# Antibody Fv designs against a Methanolobus sulfur transfer protein

The target, a Methanolobus sulfur transfer protein involved in thiamine biosynthesis: MNVILPNGDIQELAMGPLTVVELLQHLGISLGEVLVSKNKCIIPEDSILENGDNVRIMQVIFGG

The starting Fv, with its heavy chain (HC) and light chain (LC) each numbered sequentially: VH: QVQLQESGPGLVKPSETLSLTCAVSGYSISGGYLWGWIRQPPGKGLEWIGSIYRGEYLFYNPSLKSRVTISVDTSKNQFSLKLSSVTAADTAVYYCAGMDFPDGTPHNWGQGTLVTVSS VL: QSVLTQPPSVSAAPGQKVTISCSGSSSNIGIDGVSWYQQLPGTAPKLLIYDDNKRPSGIPDRFSGSKSGTSATLGITGLQTGDEADYYCGTRDTRDNLVFGGGTKLEIK

Folding the sequences together gives this model.
Amino acid sequence: MNVILPNGDIQELAMGPLTVVELLQHLGISLGEVLVSKNKCIIPEDSILENGDNVRIMQVIFGG
Amino acid sequence: QVQLQESGPGLVKPSETLSLTCAVSGYSISGGYLWGWIRQPPGKGLEWIGSIYRGEYLFYNPSLKSRVTISVDTSKNQFSLKLSSVTAADTAVYYCAGMDFPDGTPHNWGQGTLVTVSS
Amino acid sequence: QSVLTQPPSVSAAPGQKVTISCSGSSSNIGIDGVSWYQQLPGTAPKLLIYDDNKRPSGIPDRFSGSKSGTSATLGITGLQTGDEADYYCGTRDTRDNLVFGGGTKLEIK
Repeated sequence: MNVILPNGDIQELAMGPLTVVELLQHLGISLGEVLVSKNKCIIPEDSILENGDNVRIMQVIFGG
Repeated sequence: QVQLQESGPGLVKPSETLSLTCAVSGYSISGGYLWGWIRQPPGKGLEWIGSIYRGEYLFYNPSLKSRVTISVDTSKNQFSLKLSSVTAADTAVYYCAGMDFPDGTPHNWGQGTLVTVSS
Repeated sequence: QSVLTQPPSVSAAPGQKVTISCSGSSSNIGIDGVSWYQQLPGTAPKLLIYDDNKRPSGIPDRFSGSKSGTSATLGITGLQTGDEADYYCGTRDTRDNLVFGGGTKLEIK
């Protein structure tokens, strides 16, 4: 899978199938600090990611 | 048809806070759109300020982040911009926009409102 | 300084065609979809093209977009006097910033 990290780095990872939670744990990224998209669709944390997916992990700031 | 309309003071003194509101009609502000602010100094290009998704998730232009607050009022179907500590460099036409998410492309623009920073 | 580079102006006669270039990098155009906007004098920008080559409803097919590597192109055919405007490209970078070109003035002679 191709992963865009919150710092803007692009990584190619030979991983999958795994959940969003499992990917974030592997990368050391806190679940509550990001939004994740797969192939330009925002996906929940229990979604399955597969090898060959385009994944983007976006740093967010909580408002409100 | 999504429609957006900016409102707020057209004149702000240096060091004060610029405050604008965008009224949204034809679409719920709680929908799947990203709501954002873009500005254009007179005779110059476009600069993205920041965006908010579902009233909760914020994206800011890093060069402005320390001075920007974006919020949503779902009961009024509105979102707002506050830009603190303004200078003459903040003089611009300010646009609100509805943007697709996650791409962040502004599909719908307000008409724009000129804000002048002057003593 | 614009993050994306556009020519300051282009010109053509009515009925002809024109292209407007937009040059970026591997951290923006090279990875993310390009959008194009028309700004008529005194008005807000209007989306013409998104995701490199897609047109929103209501945009005629004489407007087209393409991308090669880190460069994008807006094509306009069958030029009309009403096409005289400023044209901007935009994209998202890998840090989720929305970035724009400096704009291109299209003059119809």

All structures and binding outcomes here are computed predictions, and none has been tested by experiment.

## CDR-H3, CDR-H2 and the light-chain loops

The first variant changes HC Asp103 to Phe in CDR-H3, where the aspartate only grazes target Lys40. It ranks lower than the starting design. The ring settles on target Ile42 and Met58, but HC Phe101 loses target Leu35 and Ile42, so the new contacts may simply displace existing ones.

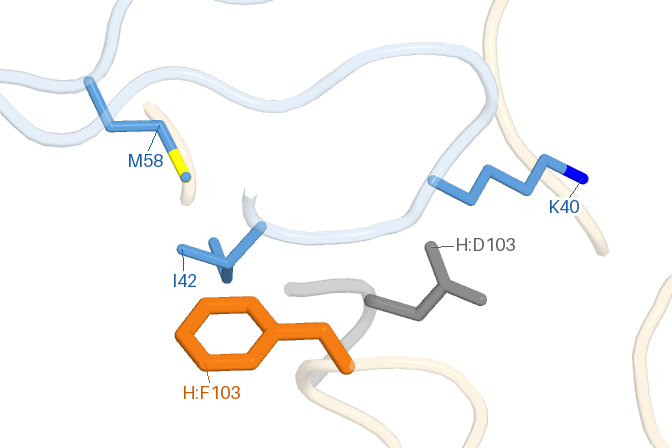
HC Asp103 to Phe near target Lys40, Ile42 and Met58, with the old binder laid onto the new pose (old side chain gray, new orange, target blue). Dashes in these pictures mark polar contacts in a single prediction; a bond that most other predictions lack is treated as absent in the text.

HC Leu58 to Phe and HC Phe59 to Val both sit in CDR-H2. Leu58 makes a backbone hydrogen bond with target Ile61 and touches Ile61 and Gly63, while Phe59 covers target Met58 and Val60. The modelled interface deteriorates. Phe58 still touches Ile61, but Val59 has no stable contact, and backbone bonds to target Ile61 and Gly63 disappear. The loop probably falls out of register.

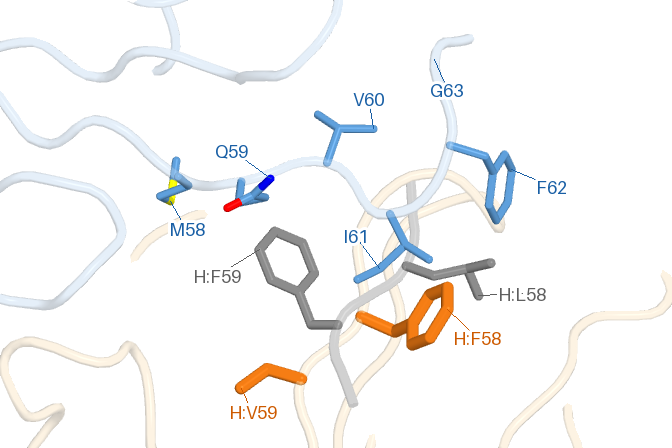
HC Leu58 to Phe and Phe59 to Val beside target Met58 through Gly63.

Next, HC Tyr57 to His is paired with LC Arg92 to Glu. The tyrosine lies against target Leu35, Val60 and Phe62, and the CDR-L3 arginine against target Arg56, despite their like charges. The variant ranks far lower, and no reliable binding pose emerges. Histidine may be too polar for that hydrophobic patch, but either edit could be responsible.

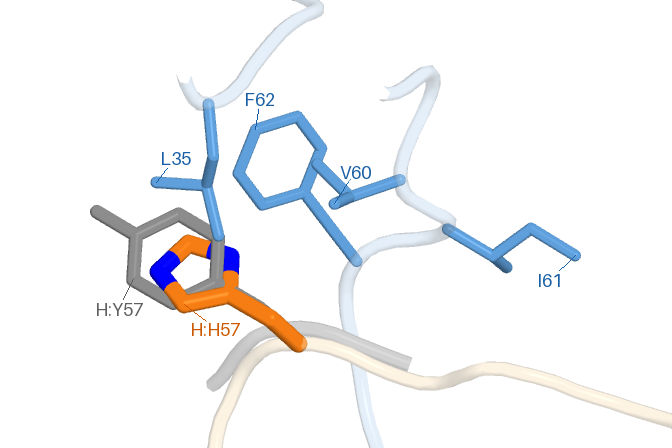
HC Tyr57 to His with target Leu35, Val60, Ile61 and Phe62.

HC Phe59 to Met and LC Arg92 to Gln replace the ring on target Met58 and Val60 and the arginine beside target Arg56. The result is a poorer predicted binder. Met59 retains only Val60, and Gln92 hardly reaches Arg56. Lost packing may outweigh any relief from charge repulsion.

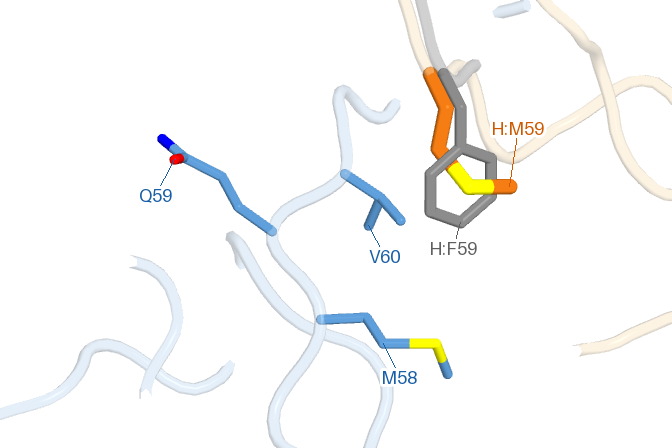
HC Phe59 to Met with target Met58, Gln59 and Val60.

HC Asp103 to Lys alters the residue skirting target Lys40, and LC Ile31 to Ser the CDR-L1 residue resting on target Ile10. Together they are predicted to diminish binding sharply. Lys103 puts a positive charge against Lys40, which loses its salt bridge to LC Asp51, and Ser31 only brushes Ile10. Repulsion and reduced hydrophobic contact may both contribute.

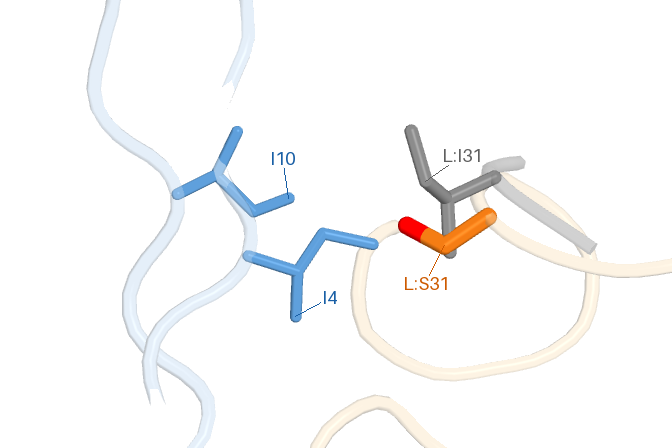
LC Ile31 to Ser with target Ile4 and Ile10.

## The target's C-terminal tail and CDR-H3

HC Leu58 to Ala trims the side chain touching target Ile61 and Gly63. Predicted binding is essentially unchanged, and the starting design stays in place. Ala58 keeps the backbone bond to Ile61 and now touches target Gly64, suggesting that the leucine side chain is dispensable.

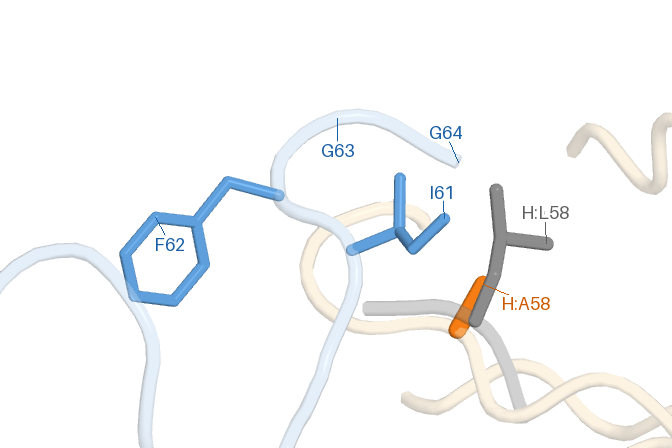
HC Leu58 to Ala beside target Ile61 through Gly64.

The same HC Leu58 to Ala edit is then combined with HC Gly104 to Trp, at a CDR-H3 position with no stable target contact. This variant ranks higher and becomes the best design so far. HC Tyr60 gains a hydrogen bond to the backbone of target Gly64, and HC Tyr53 reaches target Ile42, although LC Asp51 loses its salt bridge to target Lys40. Since Ala58 alone is neutral, the tryptophan seems to matter. It makes no lasting contact itself, so it may act through loop shape.

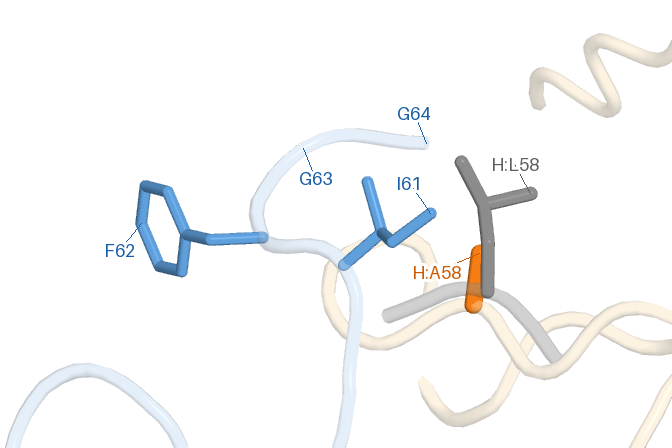
HC Leu58 to Ala, in the variant carrying Trp104, beside target Ile61 through Gly64.

On that design, HC Pro102 to Thr and LC Asp32 to Glu change a residue touching target Lys40 and one salt-bridged to target Arg56. The ranking barely moves, and neither edit is kept. Both new residues preserve those interactions, though a salt bridge between HC Asp103 and Lys40 is lost.

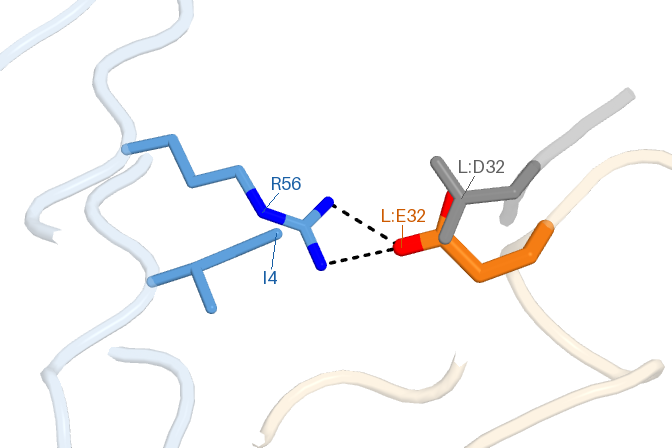
LC Asp32 to Glu with target Ile4 and Arg56.

HC Met99 to Ile changes a CDR-H3 residue that has no steady hold on the target. The edit is predicted to boost binding and is carried forward. Ile99 makes no stable contact either, while HC Tyr60 now packs against target Gly64 and HC Phe101 leaves target Met58. The contacts offer no clear explanation.

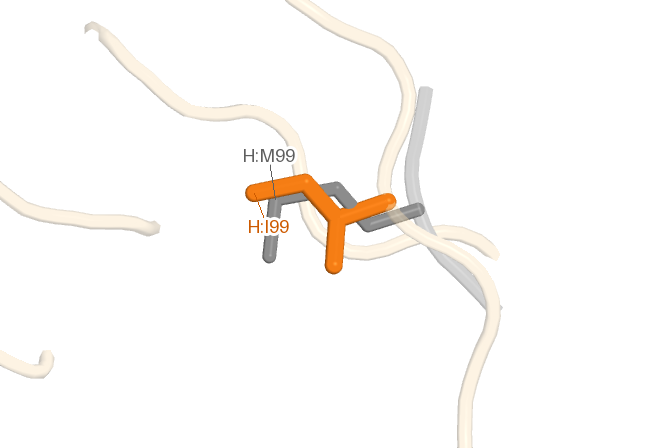
HC Met99 to Ile, with no target residue close enough to be drawn.

HC Phe101 to Met and LC Asp32 to Asn replace the ring on target Ile42 and an acid paired with target Arg56. This variant is a poorer predicted binder than the best design so far. Met101 still touches Ile42, but Asn32 offers only a hydrogen bond. As glutamate is tolerated there, the missing charge is a plausible cause, though it is not tested alone.

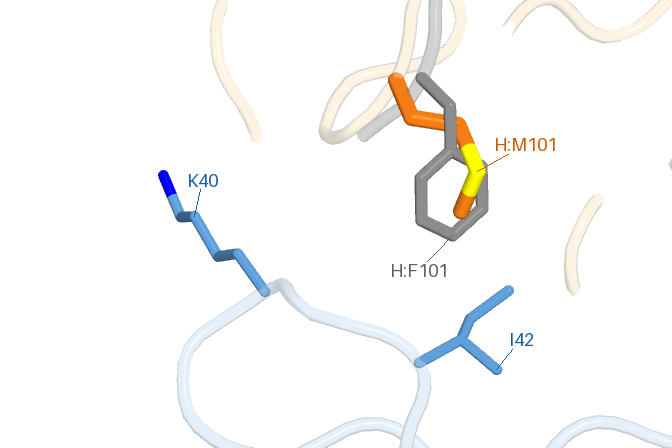
HC Phe101 to Met with target Lys40 and Ile42.

HC Ala58 to Asp comes with LC Arg92 to Tyr. The alanine contacts target Ile61 and Gly64, and the arginine target Arg56. The pair ranks lower. Asp58 keeps its backbone bond, but both it and HC Tyr60 lose Gly64, and Tyr92 scarcely meets Arg56. These losses apparently outweigh new contacts from HC Trp104 to target Lys40 and Ile42.

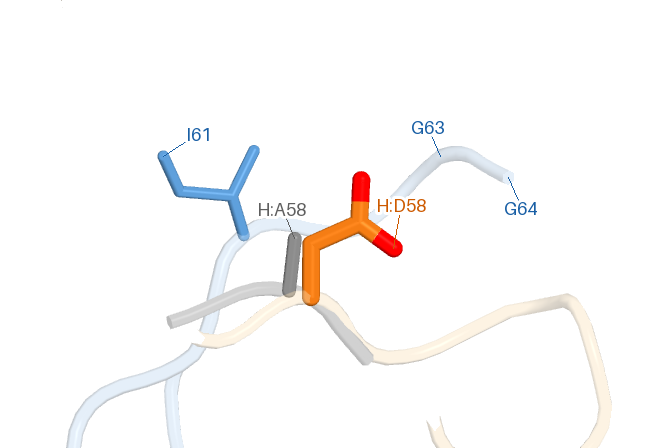
HC Ala58 to Asp with target Ile61, Gly63 and Gly64.

HC Ile52 to Asn changes a CDR-H2 residue in slight contact with target Gly64. Here the modelled interface deteriorates. Asn52 hydrogen-bonds to the backbone of target Gly63, and Gly64 trades HC Ala58 and Tyr60 for backbone bonds with HC Gly55 and Val72. The tail seems drawn into a less favorable position despite the added bonds.

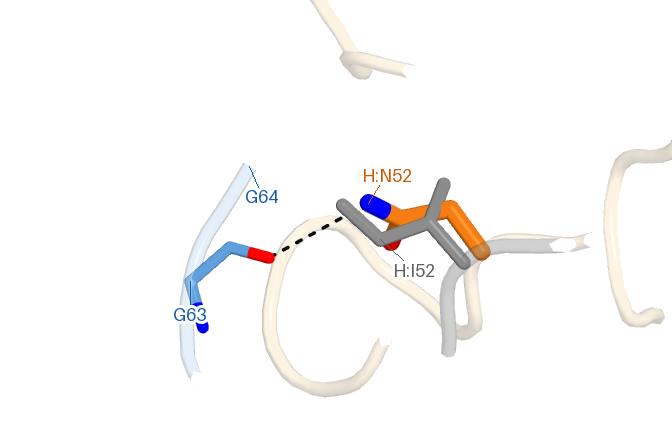
HC Ile52 to Asn with target Gly63 and Gly64.

## Around target Lys40, Met58 and Ile61

HC Phe101 to Glu and HC Pro102 to Lys replace neighbors that lean on target Ile42 and Lys40, respectively. The modelled interface improves, and both edits join the best design so far. Glu101 only grazes Lys40, Lys102 rests on target Cys41, and HC Trp104 now packs against target Met58. The loop may be reseating to put its tryptophan to use, but neither edit can be credited alone.

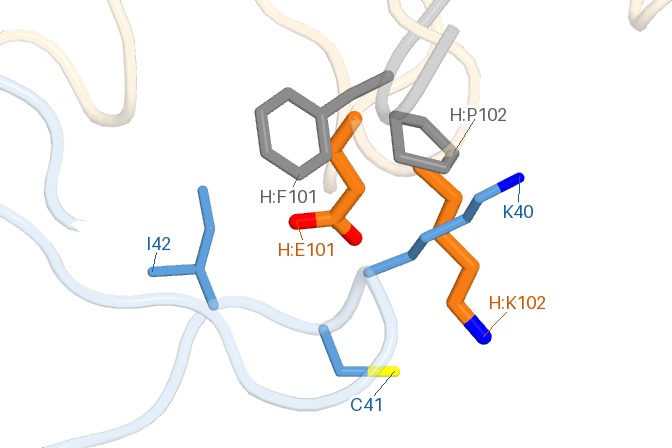
HC Phe101 to Glu and Pro102 to Lys with target Lys40, Cys41 and Ile42.

HC Tyr60 to Gly and HC Trp104 to Glu remove the ring holding target Ile61 and Gly64 and the ring on target Met58. The variant is a much poorer predicted binder. Both replacements make only glancing contact, and neighboring CDR-H2 residues let go of target Phe62, Gly63 and Gly64. Lost aromatic packing and a loosened tail are likely reasons.

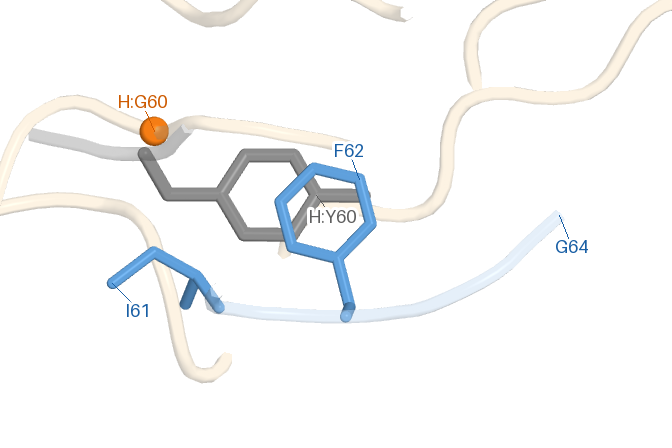
HC Tyr60 to Gly with target Ile61, Phe62 and Gly64.

HC Lys102 to Pro restores the original residue where lysine touches target Cys41, while LC Asp96 to Tyr replaces a CDR-L3 acid that pairs with target Arg56 and touches Met58. Predicted binding diminishes greatly. Tyr96 keeps Met58 but cannot form the salt bridge, Pro102 just skims target Lys40, and LC Ile31 loses target Ile10. The lost charge pair is a likely contributor, though the reversion may also matter.

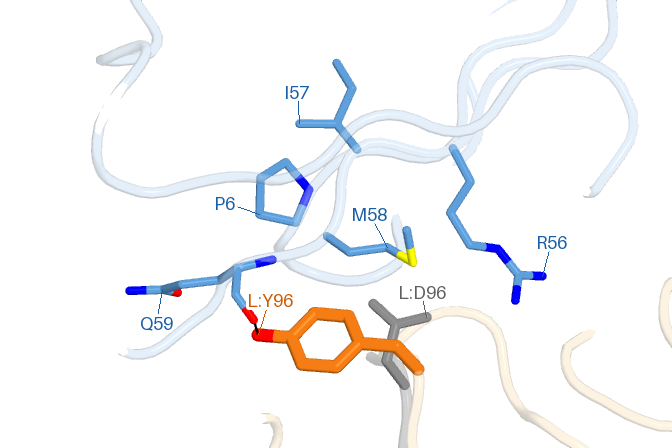
LC Asp96 to Tyr with target Pro6 and Arg56 through Gln59.

## The complex as a whole

The best design overall carries HC Leu58 to Ala, Met99 to Ile, Phe101 to Glu, Pro102 to Lys and Gly104 to Trp. It ranks far higher than the start, with a confidently predicted interface.

Its sequence: VH: QVQLQESGPGLVKPSETLSLTCAVSGYSISGGYLWGWIRQPPGKGLEWIGSIYRGEYAFYNPSLKSRVTISVDTSKNQFSLKLSSVTAADTAVYYCAGIDEKDWTPHNWGQGTLVTVSS VL: QSVLTQPPSVSAAPGQKVTISCSGSSSNIGIDGVSWYQQLPGTAPKLLIYDDNKRPSGIPDRFSGSKSGTSATLGITGLQTGDEADYYCGTRDTRDNLVFGGGTKLEIK

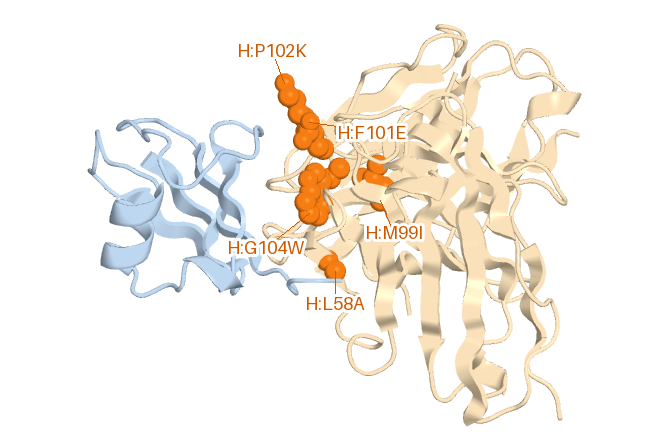
The final complex, with the target pale blue, the binder pale orange and the side chains that differ from the start as orange spheres.

The predictions favor aromatic side chains at HC 57, 59 and 60, covering target Leu35 and the stretch from Met58 to Gly64, with CDR-H2 backbone bonds to Ile61 and Gly63 intact. Alanine suffices at HC 58. In CDR-H3, they favor Ile99 and the Glu101 and Lys102 pair, with Trp104 on target Met58. On the light chain, they favor acids at 32 and 96 facing target Arg56, a hydrophobic residue at 31 against target Ile10, and keeping Arg92 despite its charge.

Most of these preferences come from paired edits and remain tentative. The predictions argue against shrinking the CDR-H2 aromatics, neutralizing the acids around target Arg56, placing Phe or Lys at HC 103, and adding polar groups at HC 52 or 58 that disturb the target's tail.